# Fitting a nanobody to the helices of an Hpt domain

How does a binder grip a helix that offers so few side chains? Our target, an Hpt domain-containing protein from Gammaproteobacteria, presents a glycine-rich stretch of exposed backbone, bordered by hydrophobic groups and an aspartate. A nanobody has to cover that surface while finding partners for the polar atoms it buries.

Target: MTDRFAQLKLKYTSTFAQKKQDLKSAWENKEMTVLENGLHKLAGSSGGYGFDELSVLCYQAMKLLDGYNPDNSNQLTEVLTQIFAILEKG

Starting nanobody: EVQLVESGGGLVQTGGSLRLSCTASGSNIITYYMGWYRQVPGTQYELVAGINRFGYITYEDSVKGRFTISRDNAKNTLYLQMNSLKPEDTGMYYCAGRFPGSPEESWGQGTQVTVSS

In silico complex, binder last:
């Protein structure tokens, strides 16, 4: 049972370093459409590999991007930091 | 305890169609994630298609455009419509999900799909 999910999870996490780099670069370069697309893909797929918290955080980041302004930039940064921590830790 | 029961597998020729069903009992189908997974004999499991609690759908690249996942909350059932089937789609198909109050995922017993050339 859990062995099936462990195999799926291991394969999926092998892509995390690249995903983190792509999202960080998009954020740092203010490429908001690229950032949103990357978050959307991660929000949709990560739950299927057992990363439910990552899926929720990516969804939250997308919602903050929809209404992005100086007043919510701290909230967005906090959520992105949590996303990057998950992607680094694996 | 949640039980998942798959049905709809069978033998079909290349280019044919099948519709898989997964009915949940013991809990509402509301979950963090529900999906269809498959194992081709001699290989590892792969995610075929899934839907998260926000309604976001994911497909494995080789099935995009041919397979469609859907769910019917009134019937507590997850579906996988499989069109344009190929021999490489042959395998045991499992429905799996994570349900509130359970630390582990629930898996069905699987349904065999065999696509002849």
């Amino acid at each position: 049972m859990t062995d099936r999910f462990a195999q799926l999870k291991l394969k999926y996490t092998s892509t995390f370093a690249q995903k983190k780099q792509d999202l960080k670069s998009a954020w740092e370069n203010k490429e908001m459409t690229v950032l949103e697309n990357g978050l959307h893909k991660l929000a949709g797929s990560s739950g299927g590999y057992g990363f439910d918290e990552l899926s929720v955080l990516c969804y939250q980041a997308m919602k903050l991007l929809d209404g992005y302004n100086p007043d919510n930039s701290n909230q967005l940064t906090e959520v992105l930091t949590q996303i990057f921590a998950i992607l680094e830790k694996g | 305890e949640v039980q998942l029961v798959e049905s709809g597998g069978g033998l079909v020729q290349t280019g044919g169609s099948l519709r898989l069903s997964c009915t949940a009992s013991g809990s509402n189908i509301i979950t963090y994630y529900m999906g269809w997974y498959r194992q081709v004999p001699g290989t590892q499991y792969e995610l075929v298609a899934g839907i998260n609690r926000f309604g976001y759908i994911t497909y494995e690249d080789s099935v995009k455009g041919r397979f469609t996942i859907s769910r019917d909350n009134a019937k507590n059932t997850l579906y996988l419509q499989m069109n344009s089937l190929k021999p490489e789609d042959t395998g045991m198909y499992y429905c799996a999900g994570r349900f509130p109050g359970s630390p582990e995922e629930s898996w069905g017993q699987g349904t065999q799909v065999t696509v002849s050339s």

Numbering runs sequentially along each chain, without an antibody scheme. The structures are modeled, so every binding effect is a prediction, not a measurement.

## F54L

Does F54L weaken or strengthen binding to the target?

Result: It greatly weakens predicted binding.

In the binder's CDR2, F54 lies against target V56 and Y59. Leucine reaches only Y59, and binder T58 loses its hydrogen bonds to the target backbone. This patch probably needs a broader side chain.

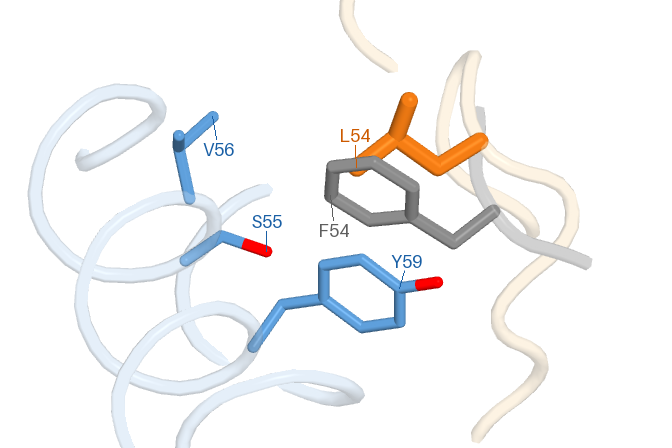
F54L near target S55, V56 and Y59, with the old side chain gray, the new one orange and target residues blue. Here and below, any dashes link polar atoms that lie close in one sampled model; the text counts only contacts that most of the models share.

## F54D/E105D

Does F54D/E105D retain, exceed or fall short of the starting design's binding?

Result: It falls far short in the prediction.

Aspartate at 54 leaves target V56 and only grazes Y59, while the shortened CDR3 residue 105 still meets target F5. A charge on a hydrophobic patch is the likelier problem, though the mutations are not separated.

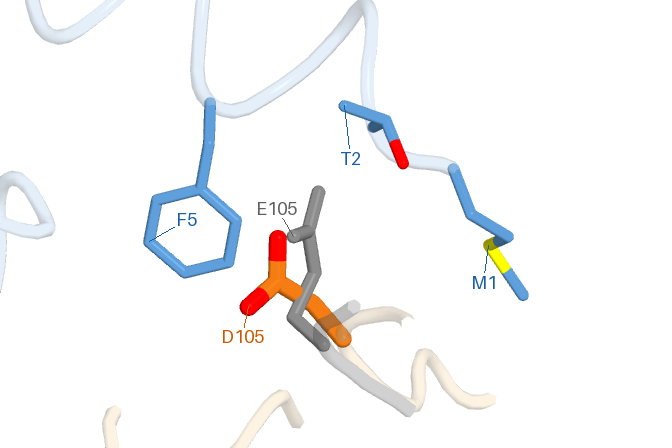
E105D beside target M1, T2 and F5.

## Y56W/R98K

What does Y56W/R98K do to affinity?

Result: Nothing meaningful; predicted affinity holds steady, and we keep the starting design.

In CDR2, tryptophan covers the same target residues as tyrosine: H40, A43, G44, Y59 and M62. In CDR3, lysine gives up arginine's contact with target F5, its hydrogen bond to the G47 backbone and its salt bridge to D52. The mutations could each be neutral or could offset one another.

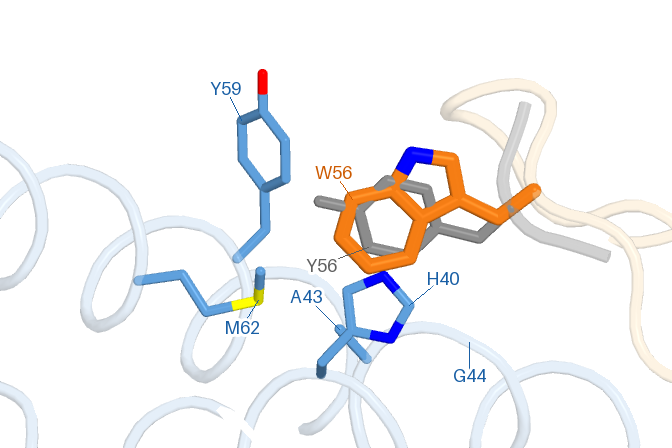
Y56W among target H40, A43, G44, Y59 and M62.

## R98Q

Does R98Q cost us anything in binding?

Result: Yes, predicted binding drops.

Glutamine only brushes target G50, apparently replacing none of arginine's interactions. Binder R53 takes over the salt bridge to target D52, but that does not cover the loss.

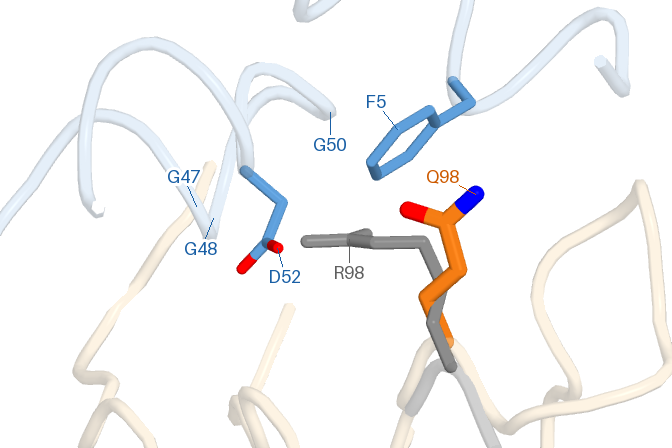
R98Q with target F5, G47, G48, G50 and D52.

## N52R/Y56R

Does N52R/Y56R strengthen or weaken binding?

Result: Predicted binding is much weaker.

Binder N52, in CDR2, normally hydrogen-bonds to the backbone of target A43, and Y56 rests nearby. With two arginines, the model finds no reliable placement for the nanobody. Long, charged groups may not fit here, but we cannot apportion the blame.

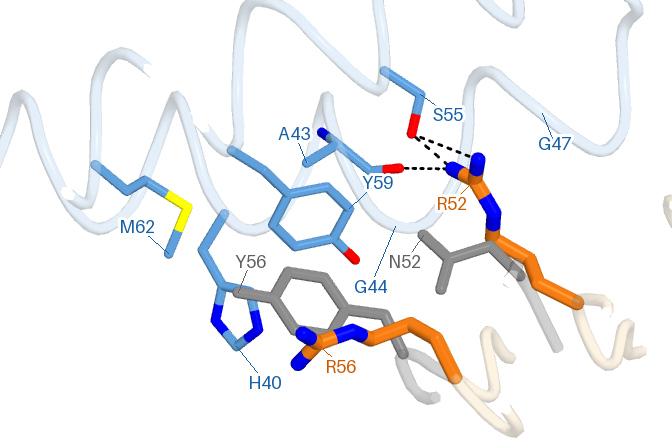
Y56R and N52R with target H40, A43, G44, G47, S55, Y59 and M62.

## Y56W/E105D

Does Y56W/E105D match, beat or trail the best design so far?

Result: It trails in predicted binding.

Both new residues keep their predecessors' partners. However, binder R98 loses target F5 and G47, and binder T58 loses its hydrogen bond to target S45. The pair may shift the fit, with neither mutation singled out.

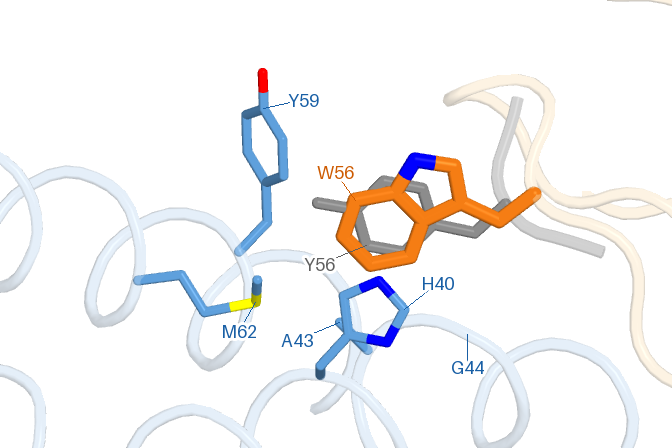
Y56W against target H40, A43, G44, Y59 and M62.

## Y56I

How does Y56I affect affinity?

Result: It raises predicted affinity, and we carry it forward.

Isoleucine keeps target H40, G44 and Y59 but lets go of A43 and M62, and binder R98 leaves target F5. Those losses do not explain a gain. Perhaps a compact, branched side chain sits more comfortably against the helix.

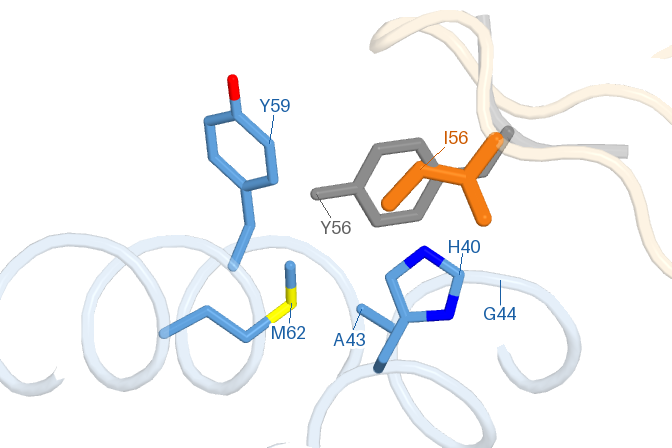
Y56I with target H40, A43, G44, Y59 and M62.

## F54W/R98I

Do we pay for F54W/R98I in binding?

Result: No, predicted binding improves, and both mutations join Y56I.

Tryptophan adds target S55 to the V56 and Y59 that phenylalanine covered. Isoleucine trades arginine's polar bonds for nonpolar contact with target F5 and G48, while binder R53 pairs with target D52. Wider hydrophobic coverage with the charge still satisfied is a plausible explanation, but the credit belongs to the pair.

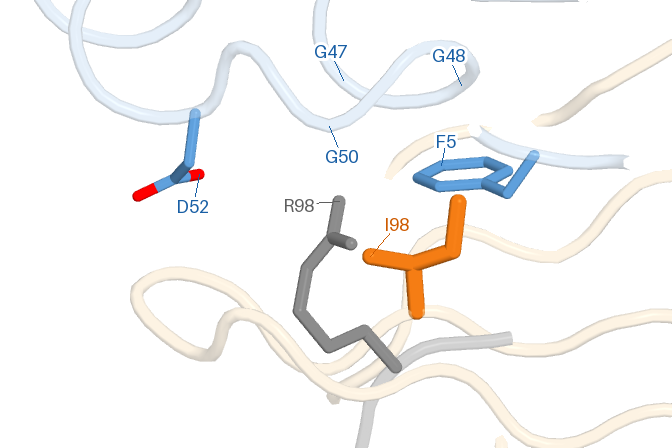
R98I near target F5, G47, G48, G50 and D52.

## I56P/I98H

Does I56P/I98H weaken or strengthen binding?

Result: It sharply weakens modeled binding.

Proline gains target A43 but loses Y59, and it constrains the CDR2 backbone. Histidine abandons target F5 and G48 to hydrogen-bond with D52. Binder R53 loses its salt bridge, and binder W54 loses target S55. Either mutation could be responsible.

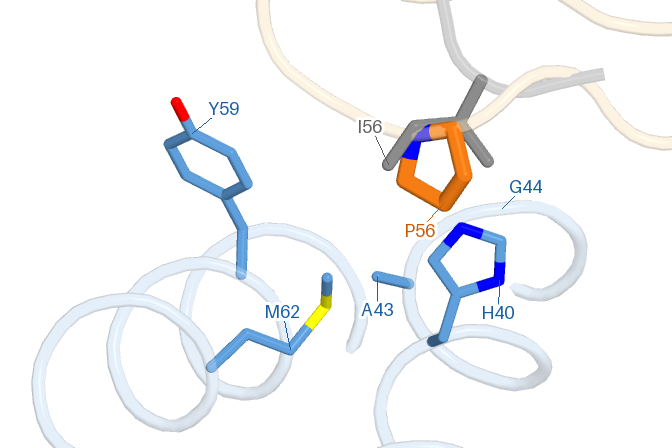
I56P beside target H40, A43, G44, Y59 and M62.

## N52M/G101E

Does N52M/G101E retain, exceed or fall short of the best binding so far?

Result: It is predicted to fall far short.

No dependable binding arrangement emerges. Methionine cannot reproduce asparagine's hydrogen bond to target A43. Glutamate puts a negative charge where G101, in CDR3, bonds through its backbone to the acidic target D52. Both are plausible liabilities.

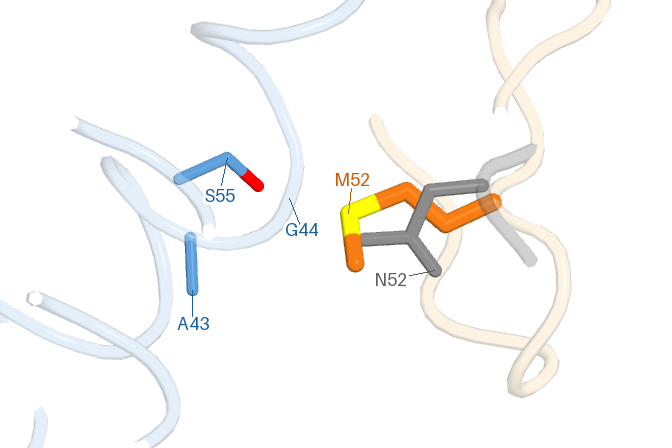
N52M, laid onto the earlier design's pose, with target A43, G44 and S55.

## Y33L

What does Y33L do to affinity?

Result: It lowers predicted affinity substantially.

Y33, in the binder's CDR1, lies over target G47 and G48. Leucine keeps G47 but touches D52 in place of G48. Binder I98 also loses target G48, and binder T58 loses its hydrogen bonds to the target backbone. Glycines leave a flat surface, which a ring probably covers better than a branched chain.

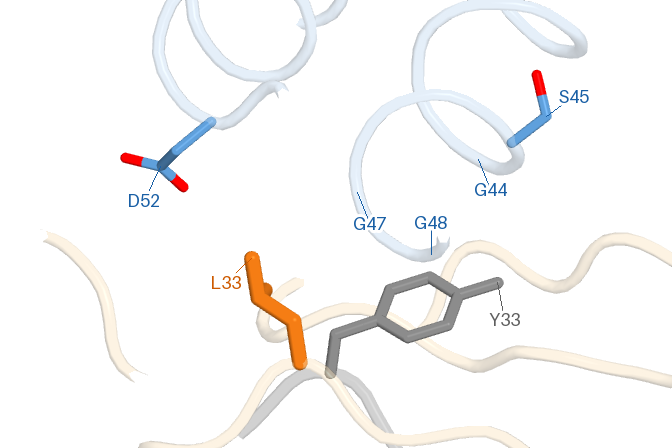
Y33L with target G44, S45, G47, G48 and D52.

## G101N

Does G101N cost us any binding?

Result: No, predicted binding holds, and without a gain we keep glycine.

The backbone hydrogen bond to target D52 fades to a glancing contact, while framework W107 of the binder picks up target F5. That hydrogen bond seems dispensable, or is compensated.

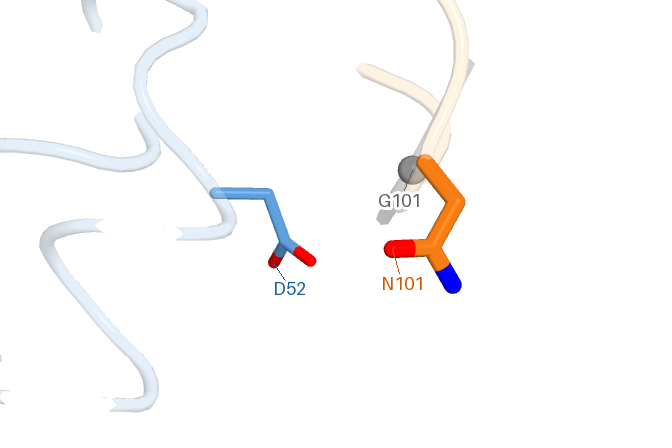
G101N next to target D52.

## Y33S

Does Y33S strengthen or weaken binding?

Result: Expected binding is far weaker.

Serine touches target G47 but no longer G48, and binder T58 again loses its hydrogen bonds. So small a side chain presumably leaves the glycine surface poorly covered.

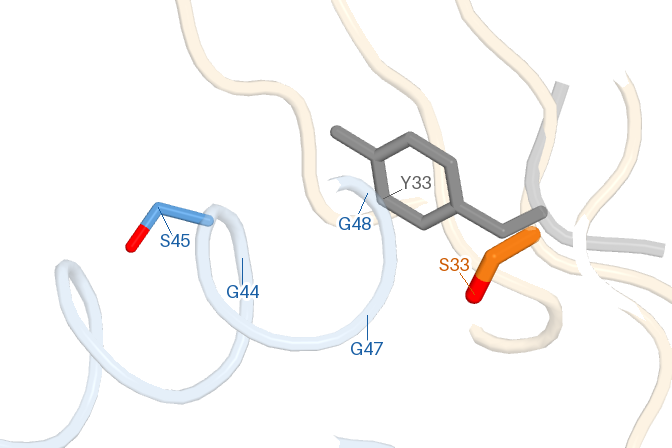
Y33S with target G44, S45, G47 and G48.

## Y33F

Does Y33F match, beat or trail the best design so far?

Result: It beats that design in predicted binding, and we adopt it.

Phenylalanine covers target G47 and G48 just as tyrosine does. Binder T58 loses its hydrogen bonds here too, so that loss alone cannot explain the leucine and serine results. The ring appears to be what matters, and dropping the hydroxyl may avoid burying a polar group.

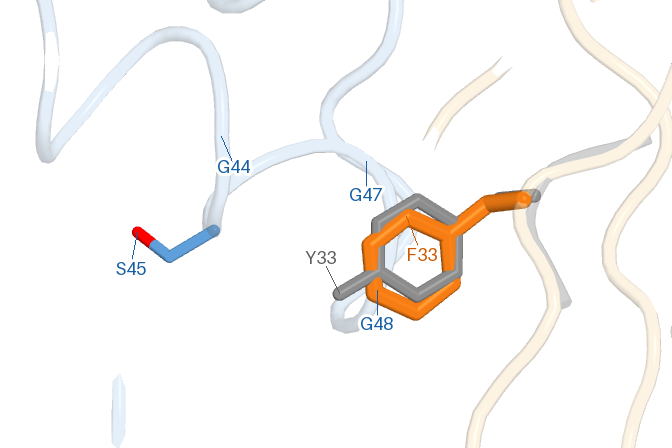
Y33F with target G44, S45, G47 and G48.

## R53M

How does R53M affect affinity?

Result: It lowers computed affinity.

Uncharged methionine loses this CDR2 position's salt bridge to target D52 and finds no lasting partner. Binder G101 also lets go of target D52, and binder I98 of target G48. The charge pair may steady its neighbors.

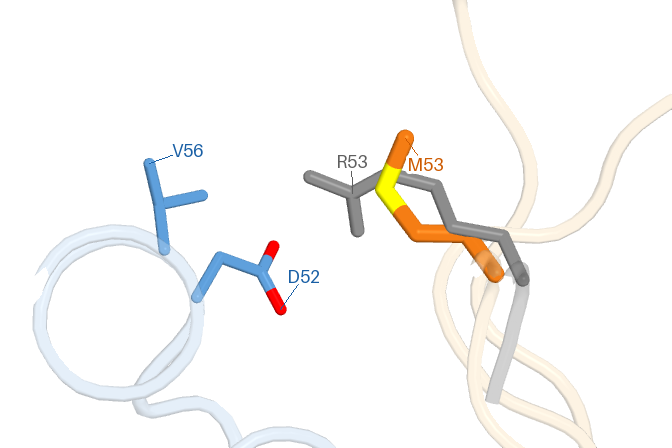
R53M near target D52 and V56.

## P103S

Does P103S cost us anything in binding?

Result: No, predicted binding is about the same, and proline stays.

This CDR3 proline has no persistent contact, and serine only skims target M1. Although binder W107 gains target F5, position 103 seems peripheral.

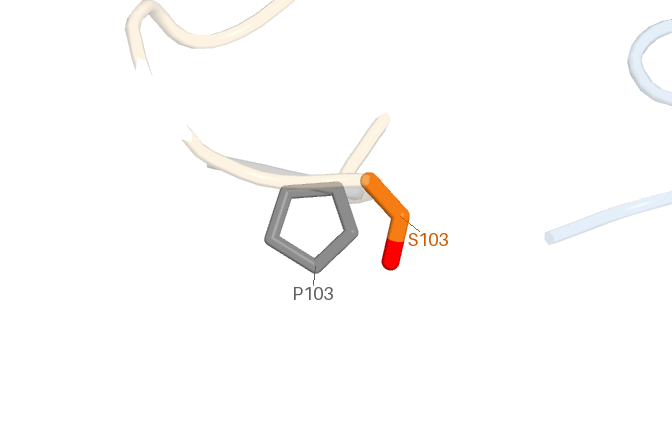
P103S, with no target residue close enough to be drawn.

## R53V

Does R53V weaken or strengthen binding?

Result: It weakens predicted binding.

Valine, like methionine, makes no sustained contact, and the salt bridge disappears along with the same I98 and G101 contacts of the binder. Two differently shaped nonpolar residues give the same outcome, suggesting that arginine's charge is what counts.

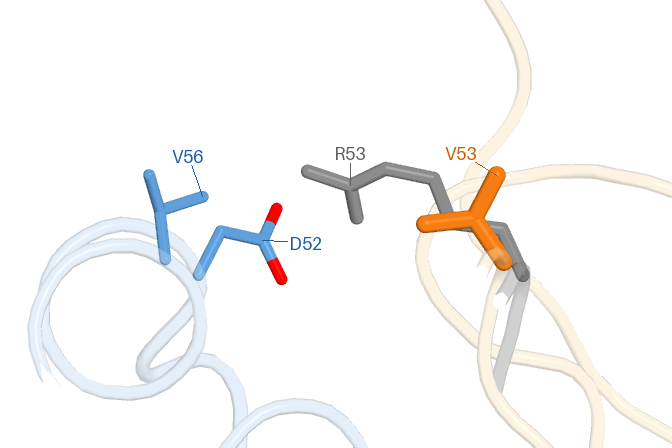
R53V near target D52 and V56.

## N52I

Does N52I retain, exceed or fall short of the best binding so far?

Result: It falls far short in the model.

Isoleucine has no side-chain donor for the backbone of target A43, and the complex cannot be placed with confidence. This single mutation isolates binder position 52, which likely needs a small polar group.

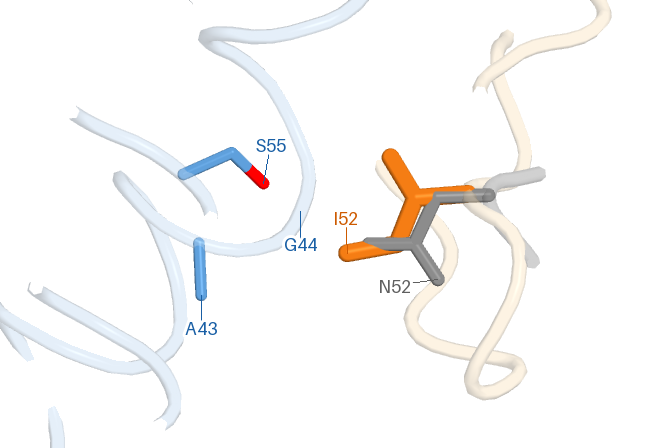
N52I, laid onto the earlier design's pose, with target A43, G44 and S55.

## N52E

What does N52E do to affinity?

Result: Predicted affinity falls steeply.

Glutamate rests on target G44 without bonding to A43, and binder I98 loses target G48. Polarity alone seems insufficient, since a carboxylate cannot donate a hydrogen bond as asparagine's amide can.

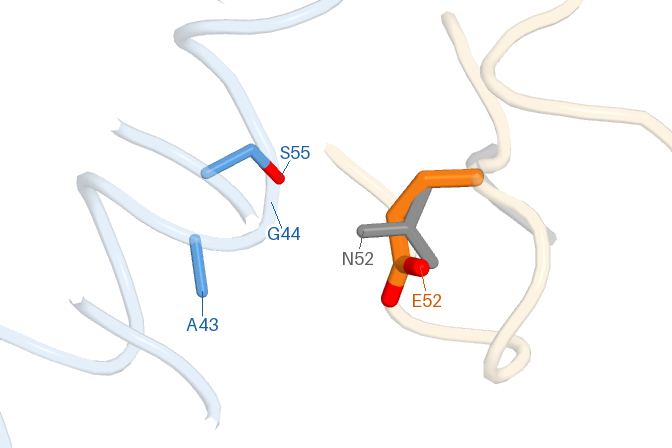
N52E with target A43, G44 and S55.

## What this target asks of a binder

The best design overall carries Y33F/F54W/Y56I/R98I. Its interface is confidently modeled, and its predicted binding is far better than the starting design's.

Final nanobody: EVQLVESGGGLVQTGGSLRLSCTASGSNIITYFMGWYRQVPGTQYELVAGINRWGIITYEDSVKGRFTISRDNAKNTLYLQMNSLKPEDTGMYYCAGIFPGSPEESWGQGTQVTVSS

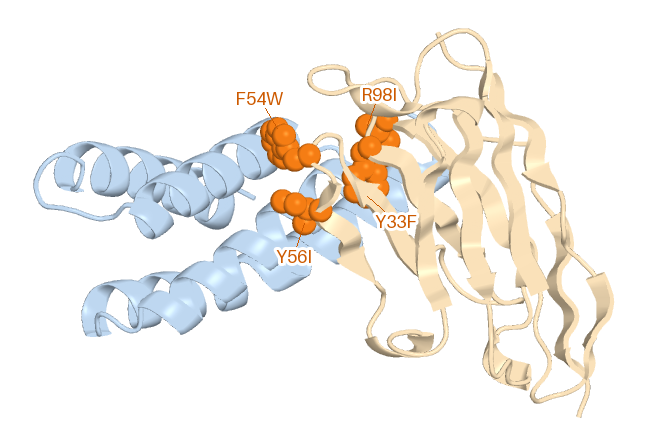
The final complex, with the target pale blue, the binder pale orange and side chains that differ from the start as orange spheres.

The predictions favor aromatic rings at two binder positions: phenylalanine at 33 over target G47 and G48, and a large ring at 54 across target S55, V56 and Y59. They favor compact isoleucine at 56, against target H40, G44, Y59 and M62. Isoleucine also serves at 98, against target F5 and G48, though its benefit appears only together with W54.

Two polar anchors are worth keeping: binder N52 to the backbone of target A43, and binder R53 to target D52. Framework residues Y37, Y45, L47 and W107, never varied here, extend the interface over target R4, L8, G48 and Y49. Binder positions 101 and 103 tolerate the small polar residues tried.

The predictions argue against giving up the ring at 33 or 54, making 53 nonpolar, or putting a hydrophobic or charged residue at 52.